Biochemist: The surface this minibinder covers, on a topoisomerase from Kyrpidia, takes in exposed strands, the end of a helix and the loops around them.

The target sequence is: MKGIDREEEGFAILVEGKHDRARLRRILPADVMILCTNGIPGHRRLMALQKQVGRRQAVILTDNDPSGRRIRGLLSEVFPDALHVYTKAGYAGVEGTPLDYLERQLEKAGVLGPGWDEERPLGDSSAWGRDGKRR

The 64-residue starting binder is: QPPRKVAEFDVPLGSPDRRMRITFYLEGKDLSPQIEWTGPRGNSREVARALREPLARARAALAQ

A model of the two together, with the target as the first chain:
Amino acid sequence: MKGIDREEEGFAILVEGKHDRARLRRILPADVMILCTNGIPGHRRLMALQKQVGRRQAVILTDNDPSGRRIRGLLSEVFPDALHVYTKAGYAGVEGTPLDYLERQLEKAGVLGPGWDEERPLGDSSAWGRDGKRR
Amino acid sequence: QPPRKVAEFDVPLGSPDRRMRITFYLEGKDLSPQIEWTGPRGNSREVARALREPLARARAALAQ
Repeated sequence: MKGIDREEEGFAILVEGKHDRARLRRILPADVMILCTNGIPGHRRLMALQKQVGRRQAVILTDNDPSGRRIRGLLSEVFPDALHVYTKAGYAGVEGTPLDYLERQLEKAGVLGPGWDEERPLGDSSAWGRDGKRR
Repeated sequence: QPPRKVAEFDVPLGSPDRRMRITFYLEGKDLSPQIEWTGPRGNSREVARALREPLARARAALAQ
């Protein structure tokens, strides 16, 4: 019996470290897997990541700096069908990129799912958005 | 160098009135999608499944 609708389908987001994962966990749907390379991954780590991703669509979201680009290259070798999402130029990686920018990039990639802007109110209102996101 | 548009697909999400227009942009060897919706948006699993064939076709087209 396959877990097509729940556990082995969907997206797996690949980021560099646990702080990146913690940041994205705040905005991503619970069913989106988030995995860390924990620095520059060696062969064993790449194979472990490949196994964990399984049949999910890989999305690479590493820092837009030389280290992050090197990690993206390594991940691309083992995930040739990966989709790419980038941090904002001029900011310090995933950790330093404004959260609403990351949300927009992930929304464009289809990762956030239906009702994303209805289910994440800024402030205390569920009926309206603060930055033109509700309605 | 700026990303360039390399492929575009219009695919259904299970019913004819729910559609996803997928544009793939290329920067170096990296494909980035942008999705526009007709009708209700798909959940992450529906979208990931619906992306599989378009992505494979975009990759095949680039290999030429």

How do they meet?

Structural biologist: The binder's third strand makes backbone hydrogen bonds to target His84 and Lys108, while its helix lies across target Phe11. Every structure and outcome here reflects a computed picture of the interface, with no laboratory measurement behind it.

Biochemist: What does P33A do, in that third strand?

Structural biologist: Predicted affinity rises, and this design becomes the running best. Binder Pro33 rests against target Leu83 and Ala109, whereas alanine keeps only Leu83. Binder Phe24 now reaches Leu83 too, and binder Ser32 loses its hydrogen bond to the target's His84 backbone. Proline constrains a strand, so removing it may let the sheet settle more comfortably.

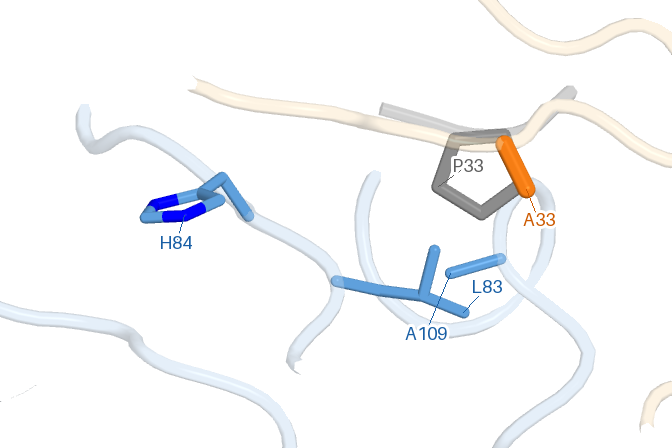
P33A beside target Leu83, His84 and Ala109, with the old side chain gray, the new one orange and target residues blue. These views use one predicted model apiece and draw its polar contacts as dashes; the text follows the consensus of the predictions, so the two can differ.

Biochemist: And adding L55N, in the helix?

Structural biologist: Predicted affinity is higher, so the running best now carries P33A+L55N. Leucine simply leans on target Asp81, while asparagine hydrogen-bonds to that residue's backbone and to target Gln57. Binder Arg59 trades a salt bridge with Asp81 for a hydrogen bond to the target's Ala82 backbone. An amide seems to suit this polar patch better than a hydrocarbon.

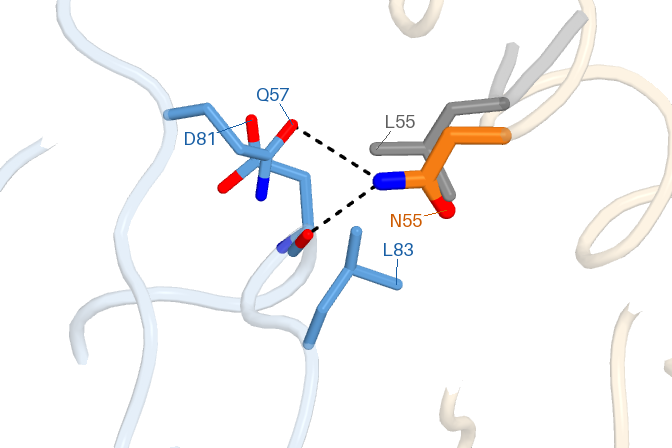
L55N with target Gln57, Asp81 and Leu83.

Biochemist: What about N43S, in the loop before the helix?

Structural biologist: Predicted affinity is essentially unchanged, and the running best stands. Asparagine and serine both only graze target Gly113 and Pro114, which suggests that the amide contributes little.

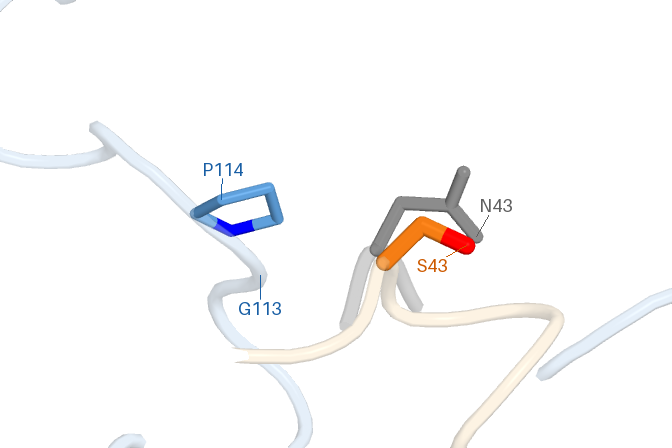
N43S near target Gly113 and Pro114.

Biochemist: How does I35W fare, in the third strand?

Structural biologist: Predicted affinity falls sharply. Binder Ile35 sits against target Ala109 and shares a backbone hydrogen bond with Lys108. Tryptophan keeps both, adds a hydrogen bond to the Ala109 backbone and touches target Gly110, while binder Leu51 gains contact with target Leu83. Those gains don't explain the drop, though the bulky ring may be hard to accommodate.

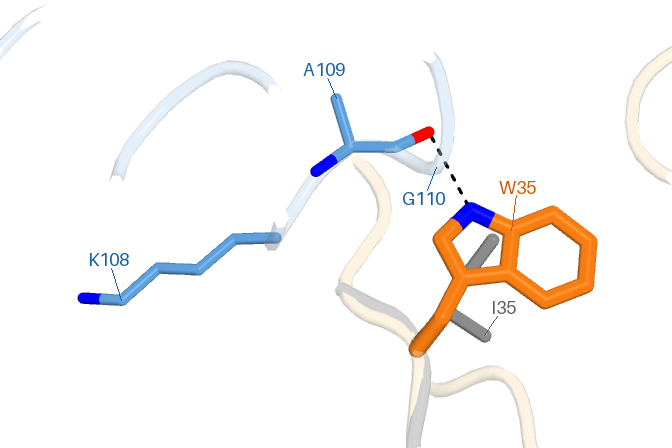
I35W with target Lys108, Ala109 and Gly110.

Biochemist: And G42A, in the loop?

Structural biologist: Predicted affinity is lower. Glycine brushes target Gly113 and Pro114, and alanine brushes only Gly113. Neighbouring binder Arg41 loses its salt bridge to target Glu107 and its contact with Pro114, meeting target Trp116 instead. Binder Trp37 picks up Pro114, and binder Arg45 picks up target Glu9. Glycine's backbone freedom may be what positions Arg41.

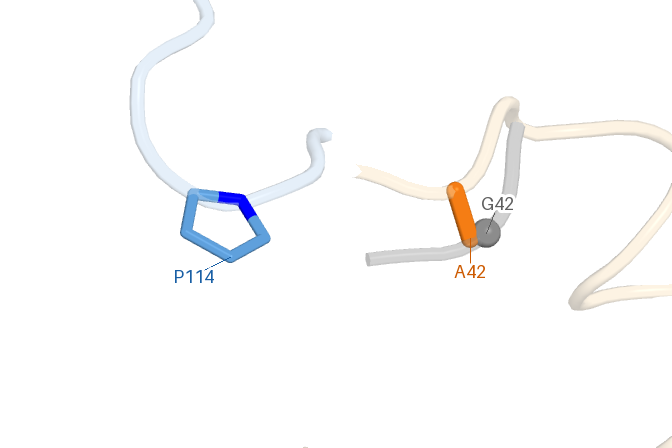
G42A beside target Pro114.

Biochemist: What happens with V47T, in the helix?

Structural biologist: Predicted affinity falls a long way. Valine nestles against target Phe11 and Gly110, but the threonine design cannot be placed reliably, so its contacts are unknown. The two side chains are similar in size, which points to the cost of putting a hydroxyl into a hydrophobic contact.

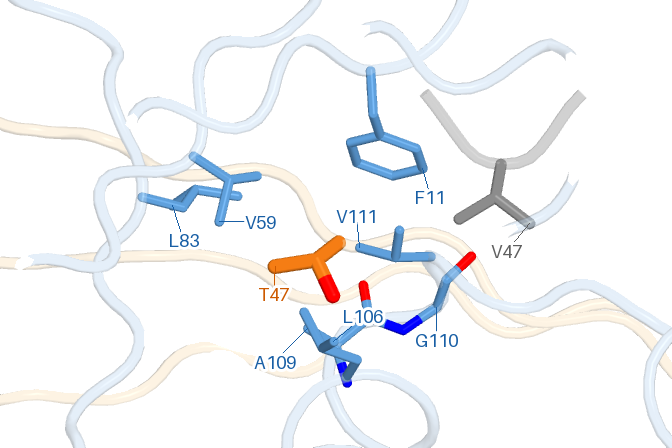
V47T laid onto the earlier design's pose, with target residues including Phe11, Leu83 and Gly110.

Biochemist: And F24N, in the second strand?

Structural biologist: Predicted affinity is far lower. Phenylalanine covers target Leu83, and with asparagine no dependable bound arrangement emerges. A small polar group probably cannot replace the ring against that leucine, and it might also unsettle the binder's own fold.

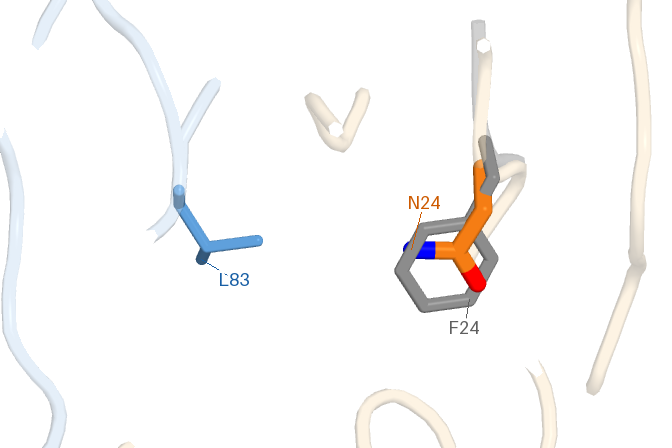
F24N beside target Leu83.

Biochemist: What does S32H do, in the third strand?

Structural biologist: Predicted affinity falls. Serine makes only glancing contact with target His84, while histidine presses against it. The closer contact brings no benefit, and the interactions alone don't reveal why.

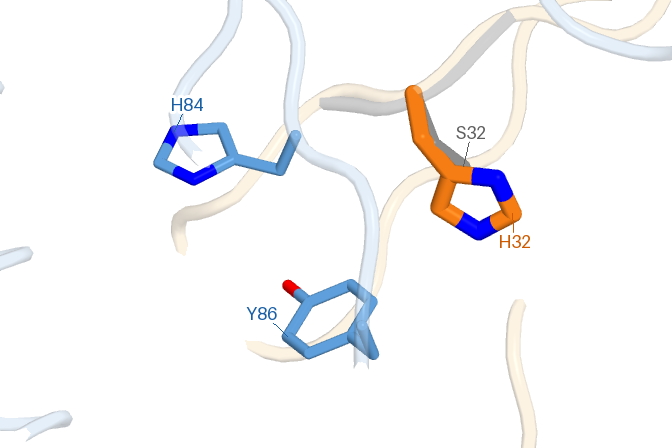
S32H with target His84 and Tyr86.

Biochemist: And S32A, at the same position?

Structural biologist: Here too, predicted affinity is lower than for the running best. Alanine skims target His84 much as serine does, and binder Glu27 gains contact with target Tyr86. Since both a larger and a smaller replacement lose ground, serine's hydroxyl may matter in a way the contacts don't show.

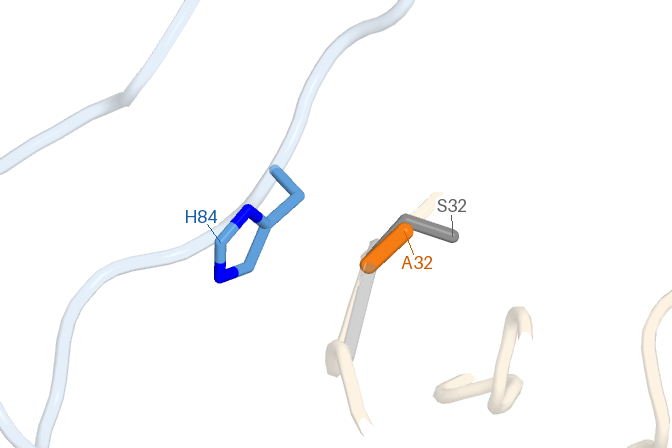
S32A beside target His84.

Biochemist: How about A48S, in the helix?

Structural biologist: There is a steep fall in predicted affinity. Alanine fits against target Gly10 and Phe11, whereas the serine design's placement is uncertain. As at binder position 47, the likely problem is a hydroxyl that must shed water to sit on a nonpolar surface.

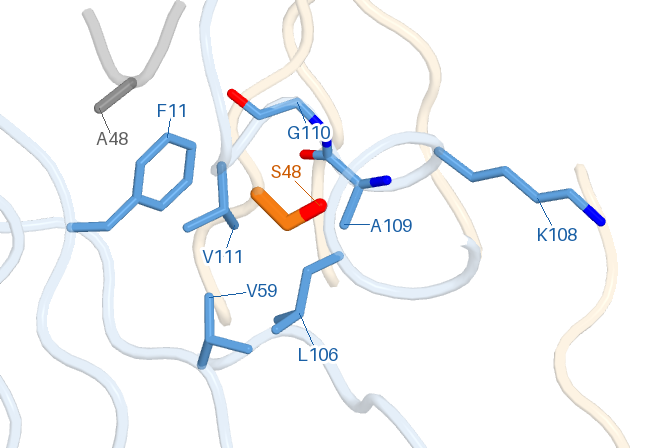
A48S laid onto the earlier design's pose, with target residues including Phe11, Ala109 and Gly110.

Biochemist: Back in the third strand, what about I35V?

Structural biologist: Predicted affinity holds about level, and the running best keeps isoleucine. Valine preserves the backbone hydrogen bond to target Lys108 but gives up contact with Ala109. That contact appears dispensable when the side chain remains compact, branched and hydrophobic.

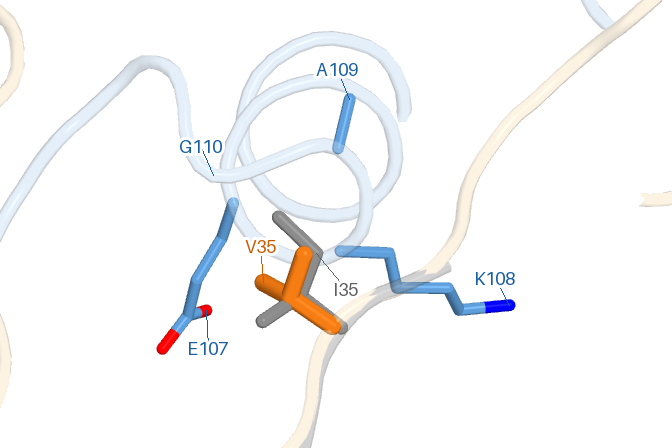
I35V with target Glu107, Lys108, Ala109 and Gly110.

Biochemist: What does the loop mutation N43K give?

Structural biologist: Much lower predicted affinity. Asparagine only just reaches target Gly113 and Pro114, and the lysine design has no trustworthy position on the target. Losing such faint contacts hardly explains this. Lysine's length, or its positive charge between binder Arg41 and Arg45, may disturb the loop.

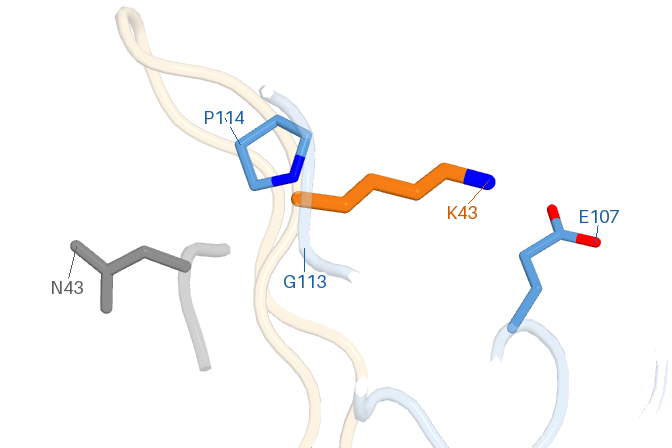
N43K laid onto the earlier design's pose, near target Glu107, Gly113 and Pro114.

Biochemist: And R45I, early in the helix?

Structural biologist: Predicted affinity falls heavily. In the running best, binder Arg45 lies against target Arg6 and Asp31, forming a salt bridge with Asp31 despite the like charge of Arg6. The isoleucine design yields no convincing complex. Isoleucine cannot form that bridge, which plausibly accounts for part of the loss.

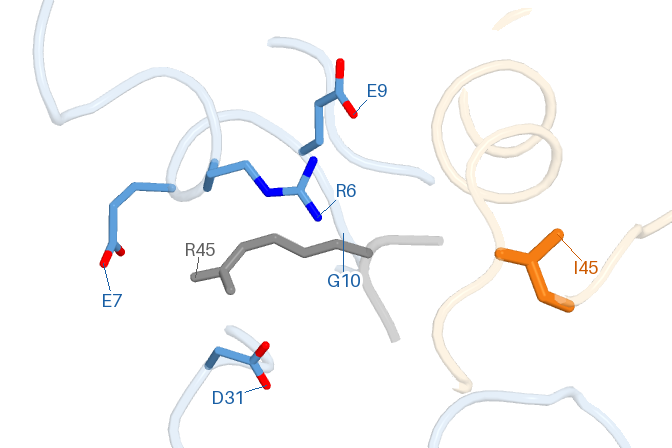
R45I laid onto the earlier design's pose, with target residues including Arg6, Glu9 and Asp31.

Biochemist: What about N43D, in the loop?

Structural biologist: Predicted affinity hardly moves, so the mutation is not carried forward. Aspartate rests on target Pro114, where asparagine merely grazes it and Gly113. With serine also tolerated and lysine not, this position seems to accept short polar side chains, whether neutral or acidic.

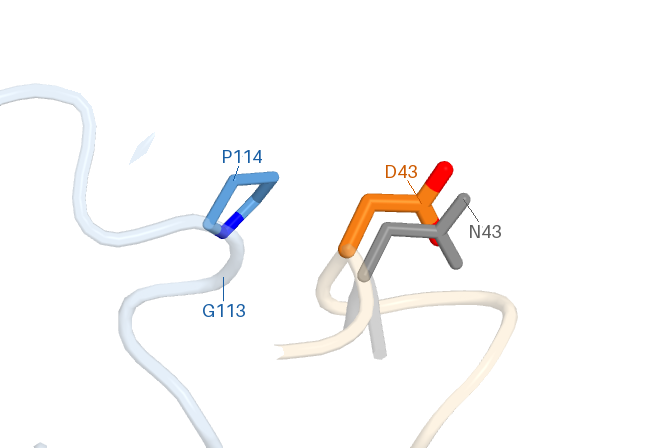
N43D near target Gly113 and Pro114.

Biochemist: How does D30T do, in the third strand?

Structural biologist: Predicted affinity is lower. Aspartate lies against target His84 and Tyr86 and hydrogen-bonds to the tyrosine. Threonine retains the His84 contact and a hydrogen bond to Tyr86, but no longer fits closely against it. The looser fit or the missing negative charge could be responsible.

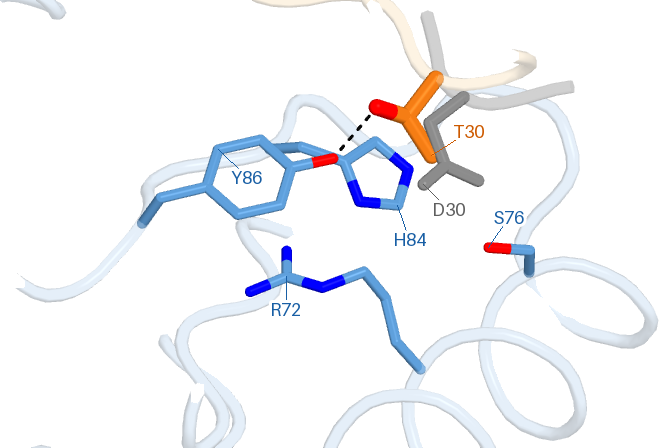
D30T with target Arg72, Ser76, His84 and Tyr86.

Biochemist: And I35D, further along that strand?

Structural biologist: Predicted affinity falls markedly, far below the running best. The backbone hydrogen bond to target Lys108 survives, and the Ala109 contact goes. Binder Arg41 gains a hydrogen bond to the target's Leu112 backbone, and binder Arg45 touches target Glu9. Valine loses Ala109 harmlessly, so the likelier cause is aspartate's charge or its poor fit to strand geometry.

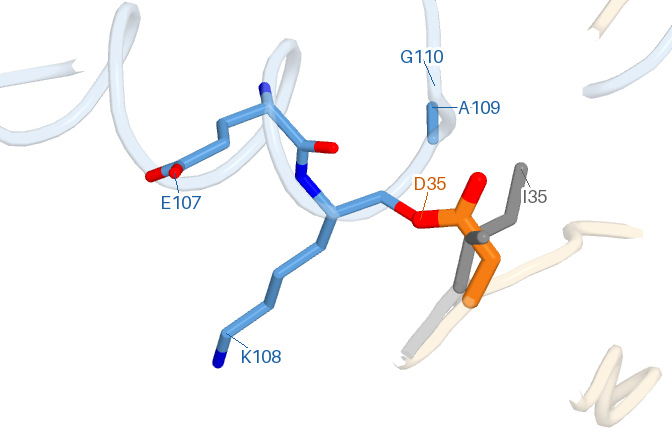
I35D with target Glu107, Lys108, Ala109 and Gly110.

Biochemist: Which design is best overall?

Structural biologist: P33A+L55N, whose predicted affinity is far higher than the starting binder's and whose interface is modelled with confidence.

Its sequence is: QPPRKVAEFDVPLGSPDRRMRITFYLEGKDLSAQIEWTGPRGNSREVARALREPNARARAALAQ

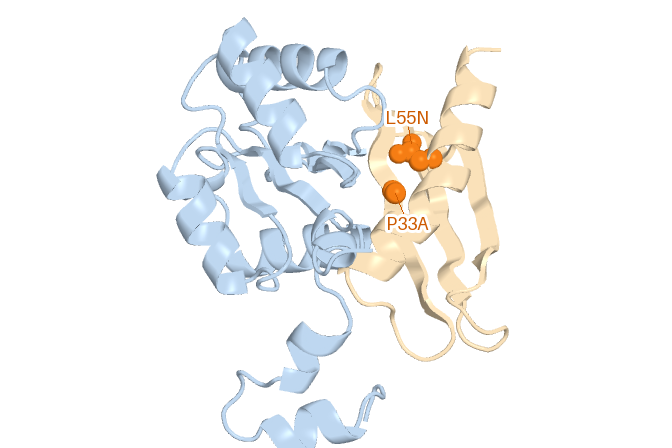
The whole final complex, with the target pale blue, the binder pale orange and the side chains changed by P33A+L55N as orange spheres.

Biochemist: So what does this target want from a binder?

Structural biologist: The predictions favor a hydrophobic centre, with binder Val47, Ala48 and Leu51 around target Phe11, and binder Phe24 and Ala33 on target Leu83. Binder Leu31 and Ile35 hold the strand through backbone hydrogen bonds to target His84 and Lys108, with isoleucine or valine suiting position 35.

Around that centre, they favor polar partners: binder Asn55 for target Gln57 and the Asp81 backbone, binder Asp30 for target Tyr86, and binder Arg41 and Arg45 for target Glu107 and Asp31, respectively. They also favor keeping the binder's Ser32, Gly42 and a short polar residue at 43.

The changes they disfavor most are polar groups at binder positions 24, 47 and 48, tryptophan or aspartate at 35, lysine at 43 and isoleucine at 45. Extra contacts alone do not ensure higher predicted affinity, which seems to depend more on matching each side chain's size and polarity to the surface beneath it.